## Starting design

The target was a cystatin domain-containing protein from *Stentor coeruleus*; the sequence used may be one domain of it.

Target sequence: MKAGGFNAAQAATGEVQNIIEQVRNAVADQIGNVGEYRAHSFQRQVVAGTNYKVKVHIFGDQYIHIKVFVPLPYTQQPPQLSTCETGKTESDPIN

The starting design was an antibody Fv, with a heavy chain (HC) and a light chain (LC).

Starting design: VH: QVQLQESGPGLVKPSETLSLTCAVSGYSITDVYGVGWIRQPPGKGLEWIGSILIRGYTFYNPSLKSRVTISVDTSKNQFSLKLSSVTAADTAVYYCAGLDESGEYFDNWGQGTLVTVSS VL: QSVLTQPPSVSAAPGQKVTISCSGSSSNIGIFSVSWYQQLPGTAPKLLIYDDNRRPSGIPDRFSGSKSGTSATLGITGLQTGDEADYYCGTLDGNLYSVFGGGTKLEIK

In silico complex, binder last:
Amino acid sequence: MKAGGFNAAQAATGEVQNIIEQVRNAVADQIGNVGEYRAHSFQRQVVAGTNYKVKVHIFGDQYIHIKVFVPLPYTQQPPQLSTCETGKTESDPIN
Amino acid sequence: QVQLQESGPGLVKPSETLSLTCAVSGYSITDVYGVGWIRQPPGKGLEWIGSILIRGYTFYNPSLKSRVTISVDTSKNQFSLKLSSVTAADTAVYYCAGLDESGEYFDNWGQGTLVTVSS
Amino acid sequence: QSVLTQPPSVSAAPGQKVTISCSGSSSNIGIFSVSWYQQLPGTAPKLLIYDDNRRPSGIPDRFSGSKSGTSATLGITGLQTGDEADYYCGTLDGNLYSVFGGGTKLEIK
Repeated sequence: MKAGGFNAAQAATGEVQNIIEQVRNAVADQIGNVGEYRAHSFQRQVVAGTNYKVKVHIFGDQYIHIKVFVPLPYTQQPPQLSTCETGKTESDPIN
Repeated sequence: QVQLQESGPGLVKPSETLSLTCAVSGYSITDVYGVGWIRQPPGKGLEWIGSILIRGYTFYNPSLKSRVTISVDTSKNQFSLKLSSVTAADTAVYYCAGLDESGEYFDNWGQGTLVTVSS
Repeated sequence: QSVLTQPPSVSAAPGQKVTISCSGSSSNIGIFSVSWYQQLPGTAPKLLIYDDNRRPSGIPDRFSGSKSGTSATLGITGLQTGDEADYYCGTLDGNLYSVFGGGTKLEIK
């Protein structure tokens, strides 16, 4: 048993795409607009809400890794961008 | 391997507080992501009572939230459950179970302890 | 009144196979991974499947899991008398509360 971590990487879902769409502007503020913005894979961790680490395809063979916090529903707060890392490939593990 | 063991009184009177501990052995409690408490009335299914993450955040079943407190004592290597104002409907086997590292499922269960609520 | 619906019982002969369904909703199984637990008579539940279809170390591959949409399925092949148990599915709901199915009793006849 490990203390604190993310689950194994999973193929992205429509729900994950919906989550990252809600932080698209925050990502664009950091790296500029991109042609594609398609969740490829993700990992998830329950905290006081949910942390998502998402590999996002932006164009060609270029990916980014983003971390998004999804607050609990009662807070009525939207997903929040935590980090954005550029220069990733399809095979780079999400850190 | 982490071992979990429930302990506490097997008989509790109506209107009193049911109090259980979940002792962690084999590893430090700081190596455990969290614990869930689950109960099972005799002959019935599993009912999640609540969970606590090691950093202290708690999730409680809404049907029990007003009566339940789950806590952790790292100095004693223990998790605790208190359920107040018990009735006969609270008679069950009570389990503590370790959360996996992502907090999504229960990967290690204690043996369970029967608590009977009776006069 | 379980959030996740399972058949109350299933039965099959030794050596055969059986499936156990778990029906949820778009707010639980549709978002979160499904786990399965085996409870042998008189014992605590034991994790059997996690992350929809993964097996912990020590669980033989005749146990399998799958998920489609808002439903999950536990498959057991090569049934043995030692498989006679109650089986529960579990997942998270949208508030991150743990939810269990009502349980399925497997009888080996």

Structures and outcomes alike were computed from a model's view of the interface, not measured. Residues are numbered sequentially along each chain.

The modelled HC covered the target's N-terminal loop and the stretch around Val46. HC Tyr33 in CDR-H1 hydrogen-bonded through its side chain to the backbone of target Val46 and packed on Ala3 and Gly4. In CDR-H2, HC Leu53 lay on target Val47, HC Tyr57 on Ala48 and Leu72, and HC Phe59 on Val46. In CDR-H3, HC Glu101 and Ser102 paired backbone to backbone with target Gly5 and Val46, while HC Glu104 formed a salt bridge with Arg44 and a hydrogen bond to Asn7. The LC added Ile31 against target Glu15, Phe32 against Arg44, and Leu96 against Gly49 and Leu72.

## Variant 1: LC I31R/F32L/S98A

Predicted binding after LC I31R/F32L/S98A was worse than that of the incumbent, which was kept. In CDR-L1, Arg31 added a salt bridge to target Glu15 and kept its backbone hydrogen bond to Arg44. Leu32 still packed on Arg44, but without an aromatic ring, which may have cost some of the attraction to that charged side chain. LC residue 98, in CDR-L3, had no steady target contact before or after.

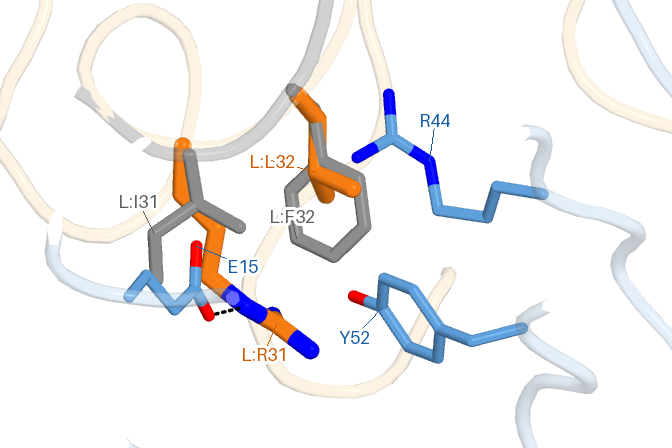
LC I31R and F32L near target Glu15, Arg44 and Tyr52, with old side chains gray, new ones orange and target residues blue. Only one of the repeated predictions is pictured each time, with dashes for its possible hydrogen bonds; the text goes by what most predictions agree on, which may be fewer bonds.

## Variant 2: HC D31N with LC R54K/L92Y

Per the model, HC D31N with LC R54K/L92Y probably impaired recognition of the target severely, and the incumbent stayed. All three positions had made only light contacts: HC Asp31 (CDR-H1) with target Met1 and Lys2, LC Arg54 (CDR-L2) with Ala8 and Ala9, and LC Leu92 (CDR-L3) with Val46. The variant had no reliable predicted placement, so its new contacts cannot be described. Losing a negative charge near target Lys2 may have contributed.

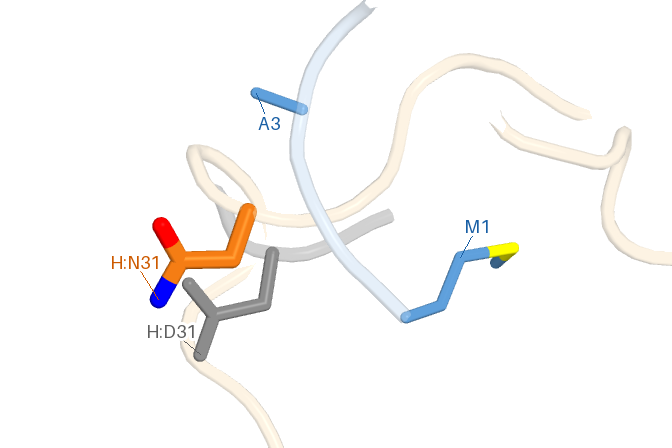
HC D31N near target Met1 and Ala3.

## Variant 3: HC F59Y with LC F32Y

HC F59Y with LC F32Y was predicted to be an improvement, and both mutations were carried forward. In CDR-H2, HC Phe59 had packed only on target Val46. Tyr59 kept that contact, reached Leu72, and hydrogen-bonded through its side chain to the backbone of Val47 and Gly49. The added hydroxyl plausibly helped by satisfying polar backbone beside a greasy patch. LC Tyr32 packed on target Arg44 as Phe32 had, though its share of the gain was not isolated.

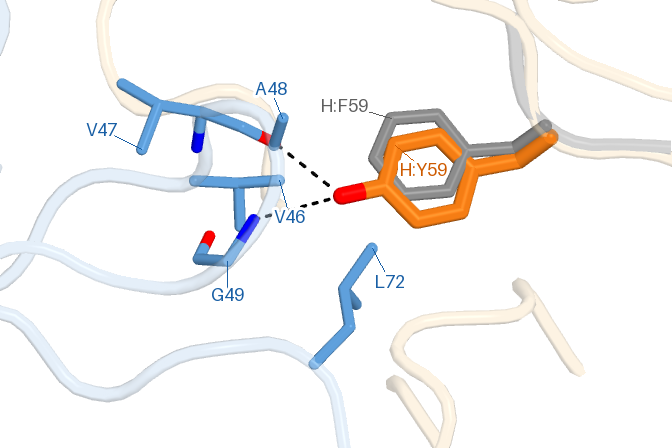
HC F59Y near target Val46, Val47, Ala48, Gly49 and Leu72.

## Variant 4: HC S102F with LC R54N

Scoring of HC S102F with LC R54N against the target placed it far below the incumbent in predicted binding, so neither mutation was kept. HC Ser102, in CDR-H3, had packed on target Phe6 and Asn7 while its backbone paired with that of Val46. LC Arg54 had packed on Ala8. The model offered no dependable pose for the variant. A bulky phenylalanine may simply have been too large for the space serine occupied, although the loss of arginine could also have mattered.

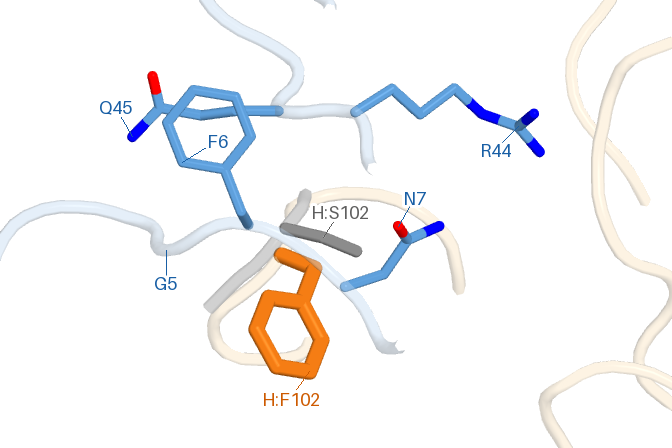
HC S102F near target Gly5, Phe6, Asn7, Arg44 and Gln45.

## Variant 5: HC Y57K/E101F

Under HC Y57K/E101F, the predicted affinity of the binder moved sharply downward, and the incumbent was retained. HC Tyr57 (CDR-H2) had covered target Ala48 and Leu72, and HC Glu101 (CDR-H3) had packed on Gly5. No trustworthy arrangement emerged for the replacements. A charged lysine is a poor match for the nonpolar surface under Tyr57, which may explain part of the drop; the effect of Phe101 could not be separated.

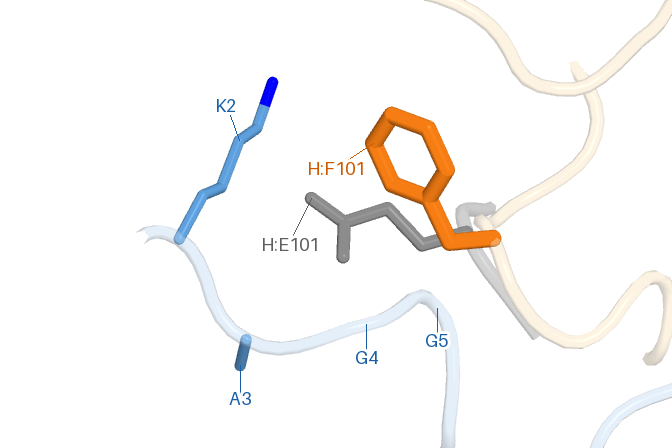
HC E101F, laid onto the earlier design's pose, near target Lys2, Ala3, Gly4 and Gly5.

## Variant 6: HC Y57I/Y59F with LC Y32L

Predicted binding after HC Y57I/Y59F with LC Y32L was far worse than that of the incumbent, which remained in place. HC Ile57 kept target Ala48 but lost Leu72. HC Phe59 still packed on Val46 and Leu72, but both hydrogen bonds to the backbone of Val47 and Gly49 were gone, as expected without the hydroxyl. LC Leu32 stayed on Arg44. New hydrogen bonds from LC Ser33 to Arg44 and from LC Arg54 to the backbone of Ala9 did not make up the difference.

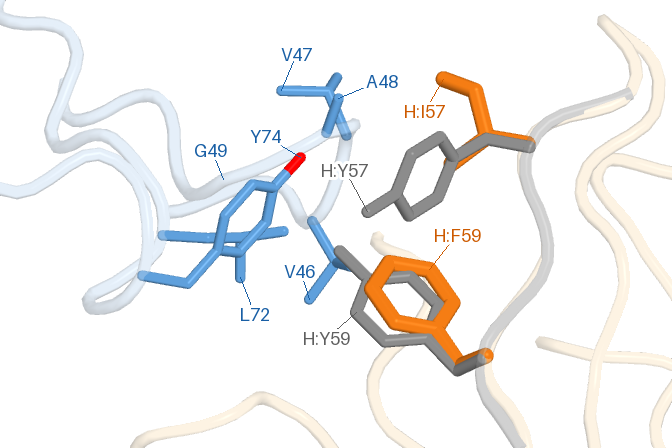
HC Y57I and Y59F near target Val46, Val47, Ala48, Gly49, Leu72 and Tyr74.

## Variant 7: HC Y33N/S102G

Per the model, HC Y33N/S102G probably enhanced recognition of the target, and the pair joined the incumbent. HC Tyr33 had used its side chain to hydrogen-bond to the backbone of target Val46. Asn33 instead paired backbone to backbone with Lys2 and packed on Gly4. HC Gly102 gave up serine's packing on Phe6 and Asn7 but kept its backbone pairing with Val46. Smaller side chains may have suited this close backbone pairing, though the two mutations were not tested apart.

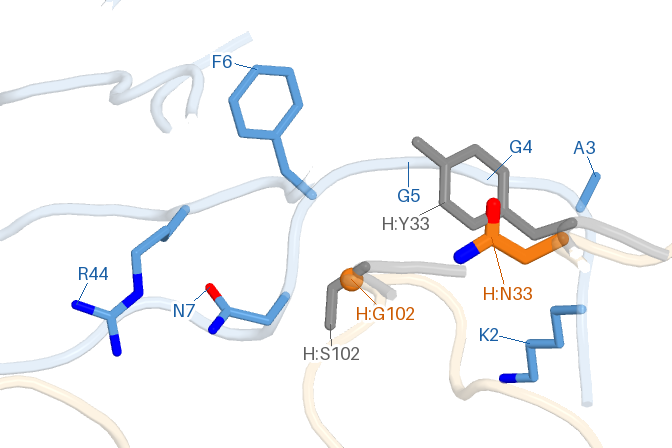
HC Y33N and S102G near target Lys2, Ala3, Gly4, Gly5, Phe6, Asn7 and Arg44.

## Variant 8: HC D31L/L99A with LC I31V

HC D31L/L99A with LC I31V was predicted to be a large setback, and the incumbent was unchanged. HC Asp31 had paired through its backbone with target Ala3, HC Leu99 (CDR-H3) had lightly touched Met1 and Lys2, and LC Ile31 had packed on Glu15 with a backbone hydrogen bond to Arg44. The variant's pose was too uncertain to read. Replacing an acid with leucine near target Lys2 is one plausible cause among the three changes.

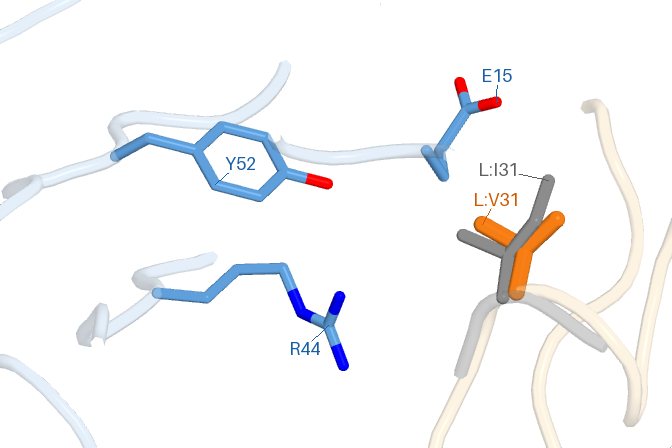
LC I31V, laid onto the earlier design's pose, near target Glu15, Arg44 and Tyr52.

## Variant 9: HC E101K with LC Y32F

Scoring of HC E101K with LC Y32F against the target placed it about level with the incumbent in predicted binding, and neither mutation was adopted. HC Lys101 lost the packing Glu101 had made on target Lys2, as might be expected of two positive charges. It kept both its packing on Gly5 and the backbone pairing there, which may be why the swap was tolerated. LC Phe32 packed on Arg44 just as Tyr32 had.

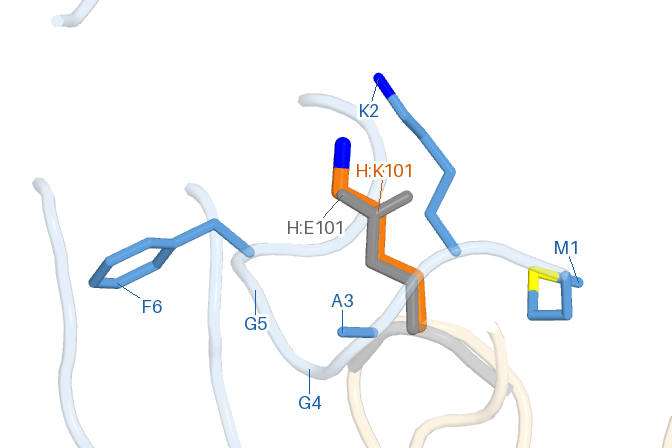
HC E101K near target Met1, Lys2, Ala3, Gly4, Gly5 and Phe6.

## Variant 10: LC I31L/Y32F/G94R

Under LC I31L/Y32F/G94R, the predicted affinity of the binder moved upward, and all three mutations were carried forward. LC Leu31 reproduced the contacts of Ile31 with target Glu15 and Arg44, and Phe32 stayed on Arg44. In CDR-L3, Arg94 only grazed Pro73, as Gly94 had. Elsewhere, HC Leu4 began packing on Met1 and LC Ser33 hydrogen-bonded to Gln10, while HC Tyr59 lost its packing on Val46. These modest shifts do not clearly explain the gain.

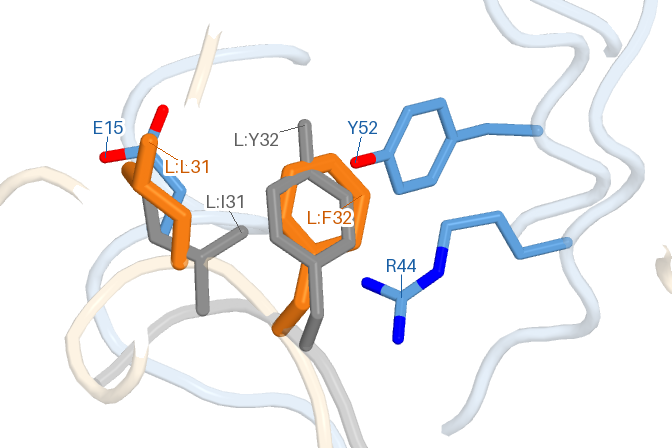
LC I31L and Y32F near target Glu15, Arg44 and Tyr52.

## Variant 11: HC V35A/E101K with LC N95Y

Predicted binding after HC V35A/E101K with LC N95Y was worse than that of the incumbent, which was kept. HC residue 35 (CDR-H1) had no steady target contact either way. HC Lys101 kept Gly5 but lost Lys2, and LC Tyr95 (CDR-L3) packed on Pro73, which Asn95 had only brushed. HC Val2 and Leu4 lost their packing on target Met1, and HC Asp31 its backbone bond with Ala3. That loosening around the target's N-terminus may account for the drop.

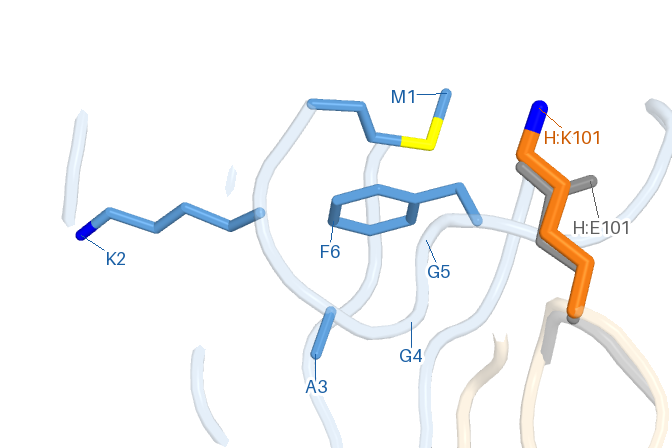
HC E101K near target Met1, Lys2, Ala3, Gly4, Gly5 and Phe6.

## Variant 12: HC D31Y/D100Y

Per the model, HC D31Y/D100Y probably impaired recognition of the target, and the incumbent stood. HC Tyr31 packed on target Ala3 but lost the backbone bond Asp31 had made there. HC Tyr100 (CDR-H3) lightly touched Lys2 rather than Asn7. HC Leu4 and Val32 came off Met1, and HC Asn33 lost its backbone pairing with Lys2. Two large tyrosines may have disturbed this close fit, outweighing new contacts from HC Tyr59 to Val46 and HC Gly102 to Gly5.

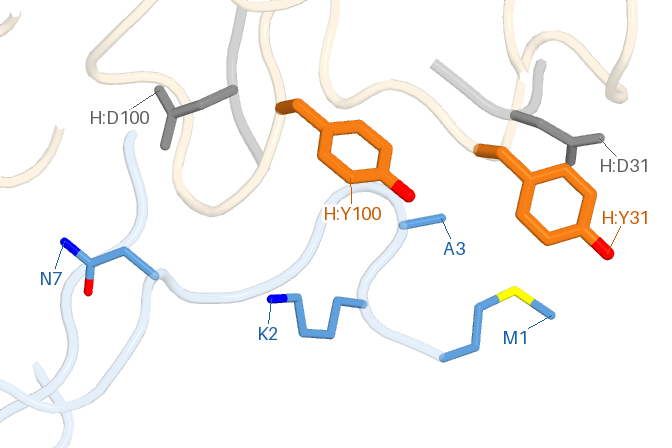
HC D31Y and D100Y near target Met1, Lys2, Ala3 and Asn7.

## Variant 13: HC L53V/E104D with LC L31T

HC L53V/E104D with LC L31T was predicted to be a large setback, and none of it was kept. HC Val53 still packed on target Val47. HC Asp104 kept the hydrogen bond to Asn7 but lost the salt bridge and packing on Arg44, probably because its side chain is shorter. LC Thr31 made only slight contact with Glu15 and Arg44. HC Asn33 also lost its contacts with Lys2 and Gly4, so the damage cannot be assigned to one mutation.

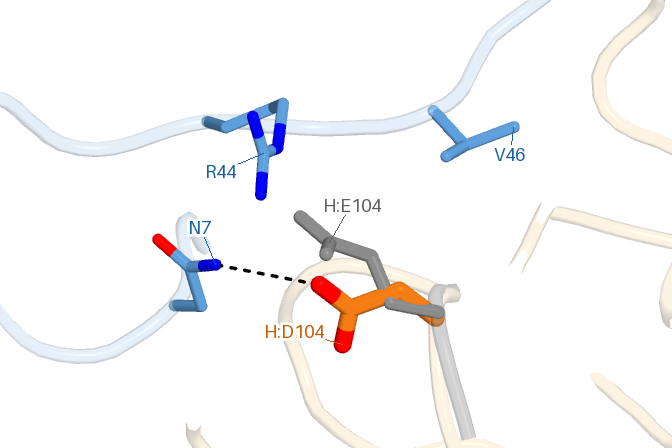
HC E104D near target Asn7, Arg44 and Val46.

## Variant 14: HC T30S with LC G30V

Scoring of HC T30S with LC G30V against the target placed it about level with the incumbent in predicted binding, and the incumbent was retained. HC Ser30 (CDR-H1) brushed target Ala3, where Thr30 had no steady contact. LC Val30 (CDR-L1) touched Glu15 as lightly as Gly30 had. HC Asp107 lost its side-chain hydrogen bond to the backbone of Met1. Both mutated positions lay at the edge of the interface, which probably explains the small effect.

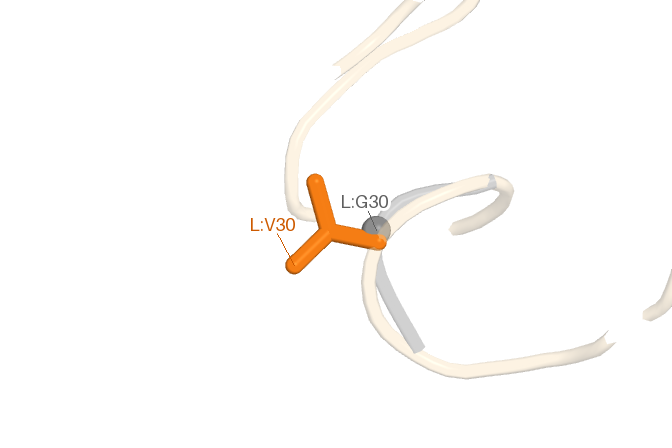
LC G30V, with no target residue close enough to be drawn.

## Variant 15: HC E101K with LC G30V

Under HC E101K with LC G30V, the predicted affinity of the binder hardly moved, and the incumbent was not replaced. HC Lys101 again gave up target Lys2 but held Gly5 through packing and backbone pairing, and it added packing on Phe6. LC Val30 still only skimmed Glu15. The preserved backbone pairing is a likely reason the charge reversal cost so little.

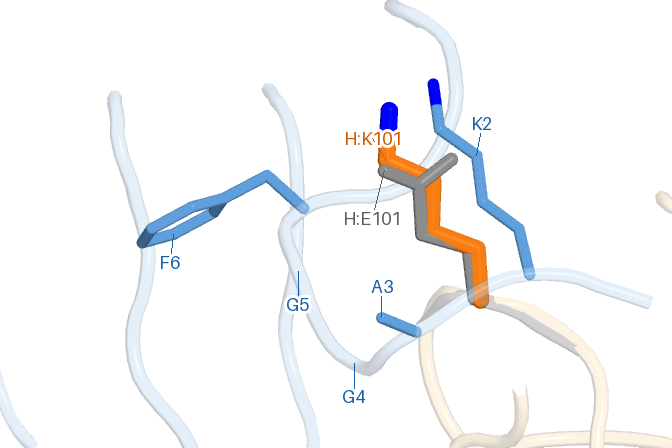
HC E101K near target Lys2, Ala3, Gly4, Gly5 and Phe6.

## Final design

The best design overall was the one set by LC I31L/Y32F/G94R, predicted to bind far better than the start. It differed from the starting design by HC Y33N/F59Y/S102G and LC I31L/G94R; LC residue 32 had returned to phenylalanine.

Final design: VH: QVQLQESGPGLVKPSETLSLTCAVSGYSITDVNGVGWIRQPPGKGLEWIGSILIRGYTYYNPSLKSRVTISVDTSKNQFSLKLSSVTAADTAVYYCAGLDEGGEYFDNWGQGTLVTVSS VL: QSVLTQPPSVSAAPGQKVTISCSGSSSNIGLFSVSWYQQLPGTAPKLLIYDDNRRPSGIPDRFSGSKSGTSATLGITGLQTGDEADYYCGTLDRNLYSVFGGGTKLEIK

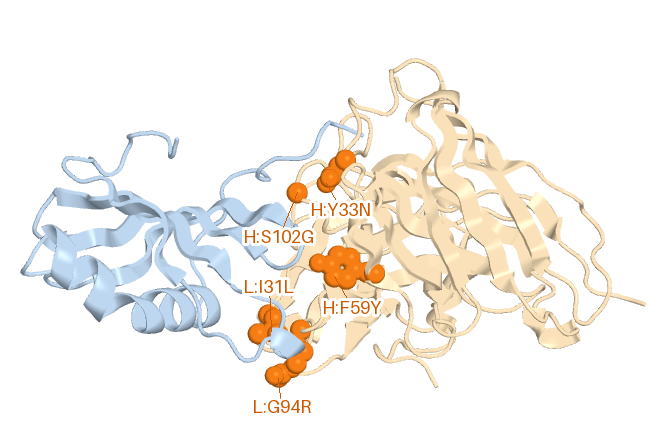
The whole final complex, with the target pale blue, the binder pale orange and side chains that differ from the start shown as orange spheres.

## What this target wants from a binder

The predictions favored tyrosine at HC 57 and 59, over the patch formed by target Val46 to Gly49 and Leu72. Lysine and isoleucine at HC 57, and a return to phenylalanine at HC 59, appeared only in variants that fell far behind.

Along the target's N-terminal loop, they favored close backbone pairing, with asparagine at HC 33 and glycine at HC 102; phenylalanine at HC 102 coincided with a large loss. Aspartate at HC 31 looked worth keeping, since asparagine, leucine and tyrosine all fared worse, though never alone. HC 101 accepted glutamate or lysine, but phenylalanine there accompanied a steep decline.

Around target Arg44, the predictions favored glutamate at HC 104, an aromatic residue at LC 32, and leucine or isoleucine at LC 31. Arginine, valine and threonine at LC 31 occurred only in losing combinations. Arginine at LC 54 also seemed best left alone, while the value of arginine at LC 94 remained unresolved.

The changes to avoid were therefore bulk at HC 102, loss of the tyrosines in CDR-H2, and shortening of the acid facing Arg44. Most of these mutations were tested in company, so each preference is a lead to test singly, not a settled rule.